# A helical minibinder against a Pseudomonas DUF2591 protein

The starting design was a 94-residue minibinder that laid two helices across the strands and loops of its target, a DUF2591 domain-containing protein from Pseudomonas. All structures and effects described here came from computational prediction, and real binding may differ.

Target sequence: MSDRELLALAAKALDDPKLFANTTGGPWQYWIGFCEEMQCDVTRLWNPLEDDGDALRLANSVRLTIYHADLAVVVKHKQYSWEWLGEMVPEDGGDRNAAARRAIVRAAAEIGKSMQEKH

Starting design: DDEVRELRRMLRRARRLGRRLQKALKRRAGGKELSVREQRRLQYIRRSMLSIAVKIDEAKEEKNPKDRKKLVKQIKKEIRKLIKFIERLIRENA

Co-folded model of the target and the binder:
Amino acid sequence: MSDRELLALAAKALDDPKLFANTTGGPWQYWIGFCEEMQCDVTRLWNPLEDDGDALRLANSVRLTIYHADLAVVVKHKQYSWEWLGEMVPEDGGDRNAAARRAIVRAAAEIGKSMQEKH
Amino acid sequence: DDEVRELRRMLRRARRLGRRLQKALKRRAGGKELSVREQRRLQYIRRSMLSIAVKIDEAKEEKNPKDRKKLVKQIKKEIRKLIKFIERLIRENA
């Protein structure tokens, strides 16, 4: 599953009307508000794979439990019985934040996938 | 400690082999999507590595020496089994 597919499913799990993508293949964005000085809508890019704040807000919104092992980040949820969902952490100075972000997005994408599968 | 350090080395070897397998599968696919069977095998390997990583933490935190030794022995068996599985798949897709 590509990063783009992961992000689309994670966005579905958030189910937030302020979160949108302008075009097929375009980046996901969050509507922040209207700026009276500039007379335009203000948006920001949304990418929980790259931004710690986006990842934290996503994890909180879908209520993930995050477990940090020395070599992995594992994610759990009260309503889902996932068998080992997470991301391995590189040993030699890898970015644990990046592993955590990806683990969070994988879990949110699984939730979004289950929401698509109504039947 | 020495036992946990050895377990980490063994898992590191499995991780390198897993990356090698993934590269071999992608090369053989020539840009096409991996088959359902290939995807399931990679998922199994991924789940096994996550499970082992958590078990290494459990062994590290176990205070009872007999229980800790039992956990370490079990984890070594799991890593060796995973390594052999990955090595077999690499040879089949070389």

The binder's second helix made most of the contacts. Its L50 lay across target W84, G86, E87 and M88, while farther along, D57 and K60 met the loop around target D70. From the first helix, R8, R12 and R15 reached target L71, E91 and M88, respectively.

## Trial 1: R12K, R15K, R47D and D57E

Binder R12 touched target E91, R15 met target M88 and V89, R47 lay against target E83 and W84, and D57 hydrogen-bonded to target Y67 and the D70 backbone. With R12→K, R15→K, R47→D and D57→E, the predicted effect was negative. D47 brought a negative charge near target E83 and lost the backbone hydrogen bond there, while E57 no longer bonded to target Y67. Either change could have contributed.

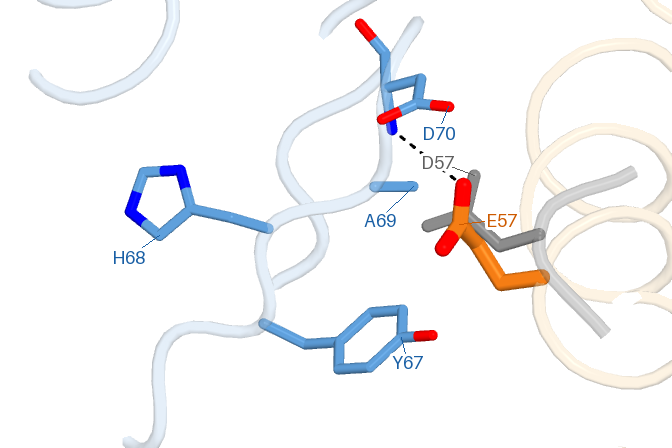
D57→E beside target Y67, A69 and D70, with the old side chain gray, the new one orange and target residues blue. Dashes in these pictures mark polar contacts in a single prediction; a bond that most other predictions lack is treated as absent in the text.

## Trial 2: R15V, R46I, R47M and L50F

R15→V, R46→I and R47→M replaced arginines that hydrogen-bonded to the target backbone at V89, G86 and E83, and L50→F enlarged the central leucine. The variant was a far poorer predicted binder, and no reliable pose emerged. Lost polar contacts or crowding by the ring may have been responsible.

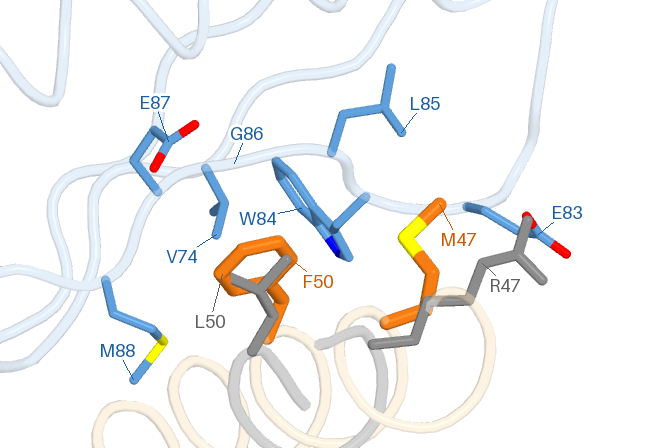
L50→F and R47→M near target V74 and E83 through M88.

## Trial 3: R8W and A53V

R8→W and A53→V altered two residues resting on target L71, with A53 also touching target M88. The predicted effect was strongly negative. The complex could not be modelled confidently, though the close fit around alanine may have left little room for a branched side chain.

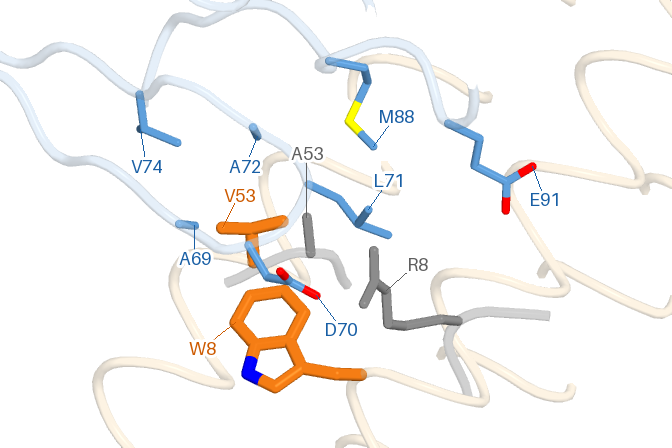
A53→V and R8→W around target L71, M88 and E91.

## Trial 4: L50Q and V54S

Binder L50 and V54 both contacted target W84, and V54 also reached target Y67. Introducing L50→Q and V54→S gave a much poorer predicted binder, with an uncertain placement. Polar groups probably made weak substitutes for hydrocarbon against this aromatic surface.

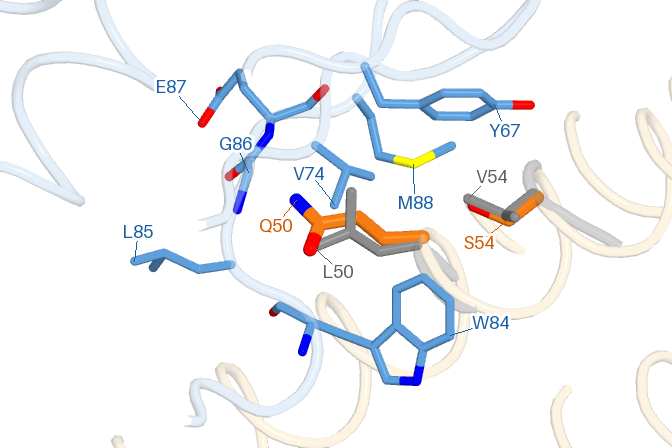
L50→Q and V54→S, overlaid on the earlier design's pose, near target Y67, W84 and M88.

## Trial 5: R46I and L50K

R46→I replaced the salt-bridge partner of target E87, and L50→K changed the residue lying across the same strand. The predicted effect was sharply negative, leaving no dependable pose. Burying a lysine's charge at the center of the interface would plausibly be costly.

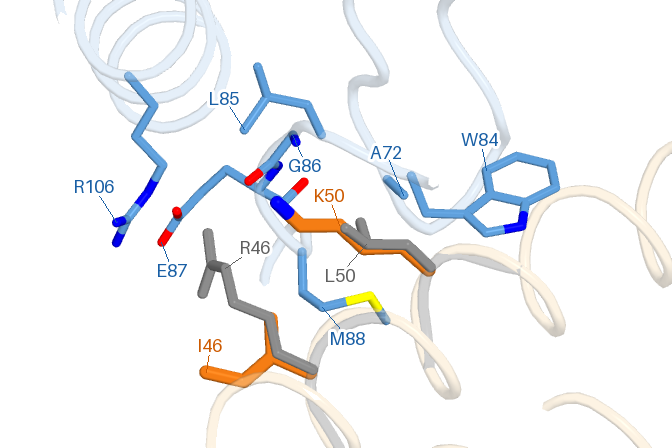
L50→K and R46→I, superimposed on the earlier pose, with target W84, E87, M88 and R106.

## Trial 6: L11V and S51R

Binder L11 only grazed target L71 and M88, while S51 touched target W84. L11→V with S51→R produced a better predicted binder, which became the best design so far. V11 settled against target L71, and R51 kept the W84 contact. Arginine's long side chain may have covered the indole ring better than serine, although the two mutations were not tested separately.

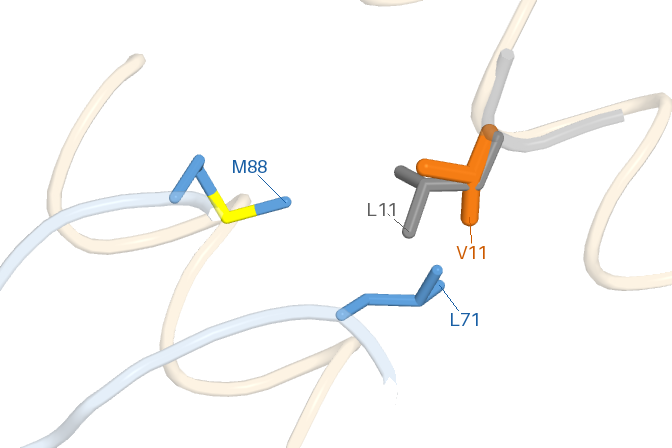
L11→V beside target L71 and M88.

## Trial 7: L50V and R51K

Binder L50 now spanned target W84 through M88, with R51 alongside on W84. The predicted effect of L50→V and R51→K was positive, and both were carried forward. V50 gave up target L85 and M88 but reached A72 and V74 on the neighboring strand, suggesting that a compact side chain seated better here. The gain came even though binder R46 lost its bonds to target G86 and E87.

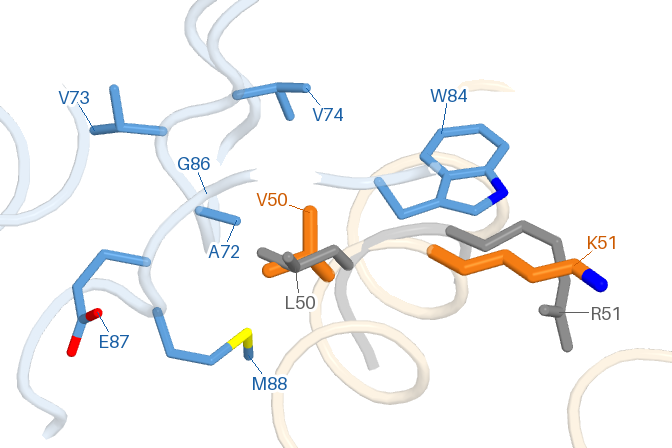
L50→V and R51→K near target A72, V74, W84 and G86.

## Trial 8: M49R and K81A

M49→R changed a residue touching target M88, and K81→A changed one in the third helix with no lasting target contact. This pair made a far poorer predicted binder. R49 still touched target M88, so the contacts did not explain the drop. A charge may have suited that nonpolar neighbor badly.

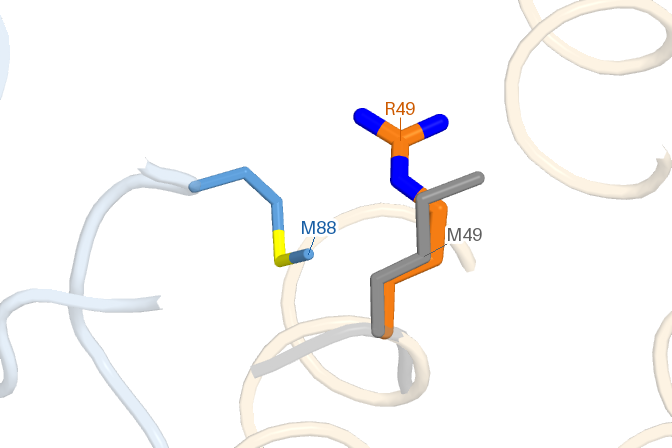
M49→R next to target M88.

## Trial 9: R46L and K51R

Binder R46 sat against the like-charged target R106, and K51 lay on target W84. After R46→L and K51→R, predicted binding was essentially unchanged, and neither was kept. Both new residues retained the same partners. Removing the charge clash brought no evident benefit, perhaps because it was exposed to water.

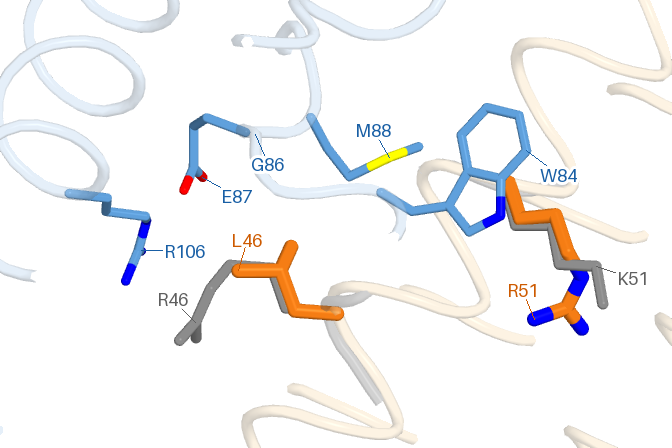
R46→L and K51→R with target W84, E87 and R106.

## Trial 10: E33A, Q39M, R46M and K51A

E33→A and R46→M replaced residues near like charges on target E5 and R106. Q39→M altered a glancing contact with target M1, and K51→A shortened a partner of target W84. The predicted effect was negative. A33 and M39 made no persistent contact, M46 only brushed the strand, and binder V50 lost target E87. Reduced packing may have outweighed any relief from repulsion.

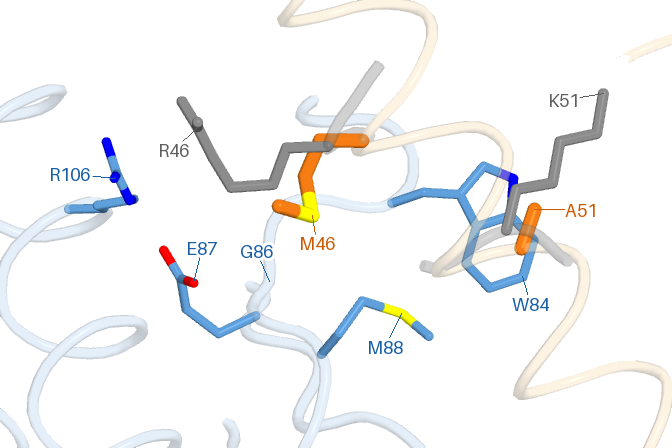
R46→M and K51→A near target W84, E87, M88 and R106.

## Trial 11: R15E, E33H, V50K and K51I

By this stage binder R15 formed a salt bridge with target E91, E33 lay near target E5, and V50 and K51 shared target W84. Together, R15→E, E33→H, V50→K and K51→I yielded a much poorer predicted binder whose position was unresolved. Lysine at the central site was again a suspect, as was an acid facing target E91.

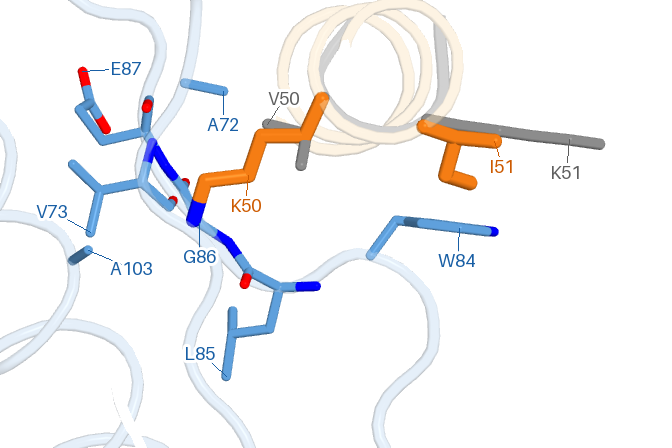
V50→K and K51→I, placed on the earlier design's pose, near target A72, W84 and G86.

## Trial 12: R8A, R47K, I56V and K60F

R8→A and I56→V trimmed residues that touched or skimmed target L71. R47→K changed a neighbor of target W84, and K60→F replaced the salt-bridge partner of target D70. The combination had a negative predicted effect. K47 stayed on target W84, but the other new residues fell out of contact, probably loosening the hold on the target's D70 and L71 loop.

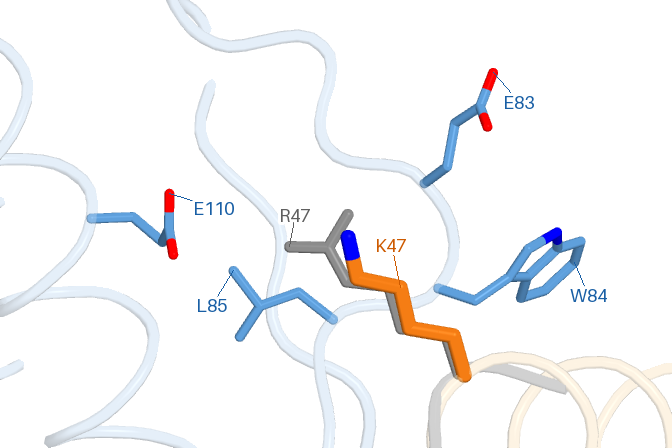
R47→K beside target E83, W84 and E110.

## Trial 13: Q39Y and V50W

Binder Q39 brushed target M1, while V50 nestled among target A72, V74, W84, G86 and E87. Q39→Y and V50→W made the design a far poorer predicted binder. Y39 remained marginal, whereas W50 lost target A72 and E87 and extended toward L85 and R106. Binder R46 and R47 lost their packing too, suggesting that the large ring displaced the helix.

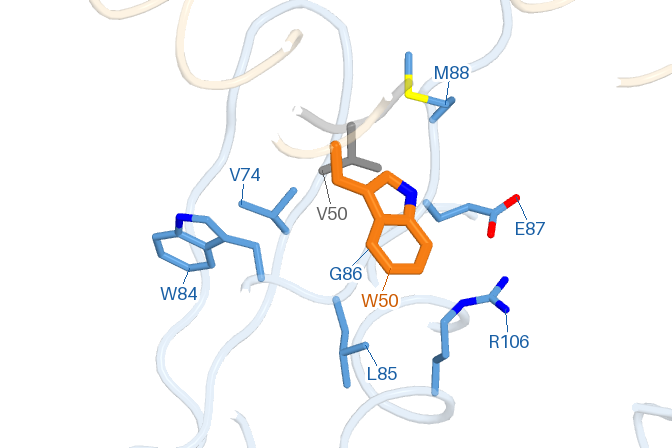
V50→W among target V74, W84, G86 and R106.

## Trial 14: R15N and R46L

R15→N replaced a residue bonded to target V89 and E91, and R46→L revisited the neighbor of target R106. The predicted effect was neutral, so the best design so far stood. N15 retained only target M88 and L46 stayed on target R106. Binder R16 took over the salt bridge to target E91, which may have compensated.

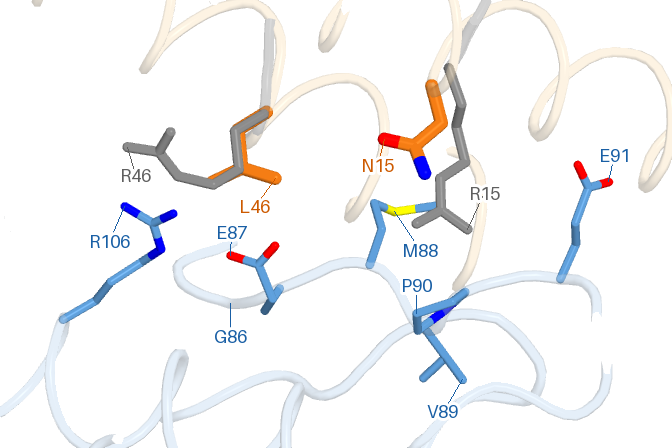
R46→L and R15→N with target M88, V89, E91 and R106.

## Trial 15: R47N and D57K

Binder R47 rested on target W84, and D57 hydrogen-bonded to the backbone of target D70 despite their matching charges. R47→N and D57→K resulted in a poorer predicted binder. N47 gained a hydrogen bond to the target E83 backbone, but K57 lost the one to D70, touching only target Y67 and A69. That bond may have mattered more than the repulsion.

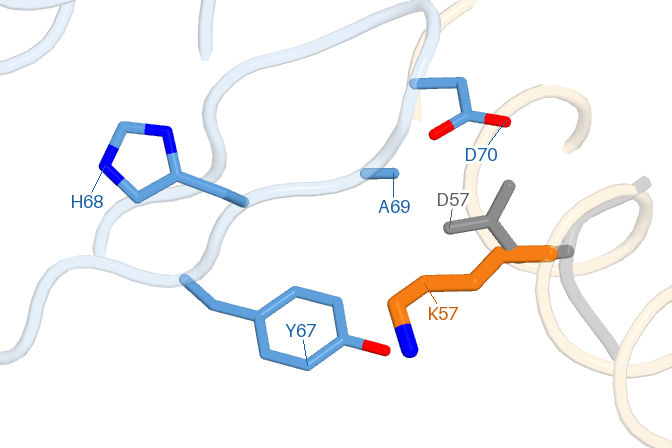
D57→K beside target Y67, A69 and D70.

## Trial 16: R12Y, R15N, R47S and K51R

Binder R12 and R15 both reached target E91, while R47 and K51 touched target W84. For R12→Y, R15→N, R47→S and K51→R, the predicted effect was positive, and all were retained. Y12 spread across target L71 and M88 through E91, hydrogen-bonding to the V89 backbone. S47 bonded to the backbone of target E83 and W84, and binder R8 and R16 engaged target E91. Because N15 and R51 had appeared in neutral trials, Y12 and S47 were the likelier contributors, though neither was isolated.

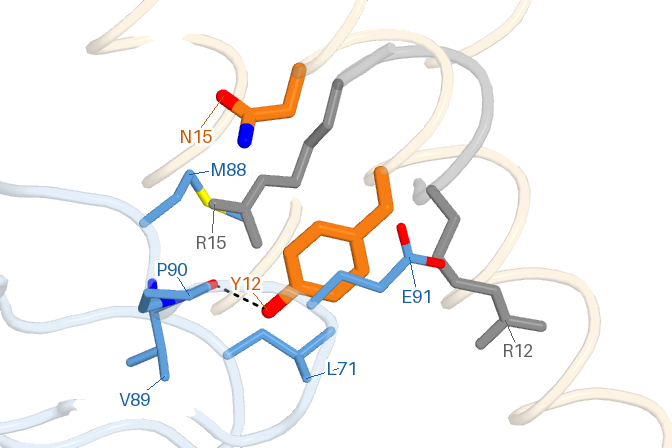
R12→Y and R15→N against target L71 and M88 through E91.

## The resulting design

The design from trial 16 was the best overall, a far better predicted binder than the start, with a confidently modelled interface. It carried L11→V, R12→Y, R15→N, R47→S, L50→V and S51→R.

Final sequence: DDEVRELRRMVYRANRLGRRLQKALKRRAGGKELSVREQRRLQYIRSSMVRIAVKIDEAKEEKNPKDRKKLVKQIKKEIRKLIKFIERLIRENA

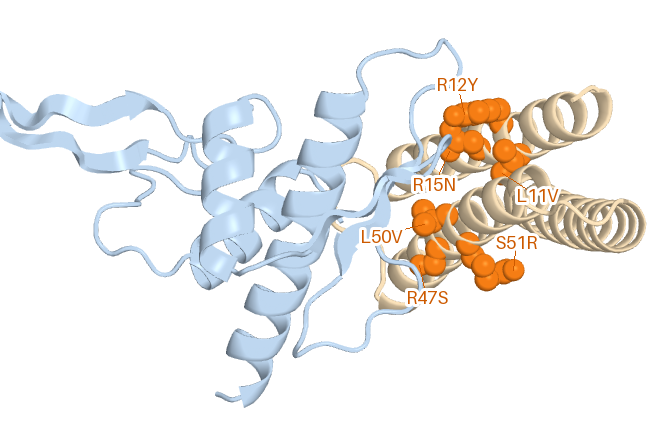
The final complex, with the target pale blue, the binder pale orange and side chains that differ from the start as orange spheres.

## What the target wants

The predictions favored a compact hydrophobic residue at binder position 50, preferably valine, against target A72, V74 and W84. Every variant with an aromatic, polar or charged residue there fared much worse, though each carried other mutations. Around target W84, the favored arrangement was serine at 47 for backbone hydrogen bonds, arginine or lysine at 51, and valine at 54.

Target L71 and M88 formed a second nonpolar patch, best served by binder V11, M49, a small A53 and a tyrosine at 12 that could both pack and hydrogen-bond. At the edges, the predictions favored keeping binder D57 and K60 against target D70, and an arginine within reach of target E91.

They argued against added bulk at binder position 53, a charge at 49, and acids facing target E83 or E91, all on the evidence of combined mutations. Removing the like-charge pairs at binder positions 33, 46 and 57 brought no predicted gain in the combinations tried.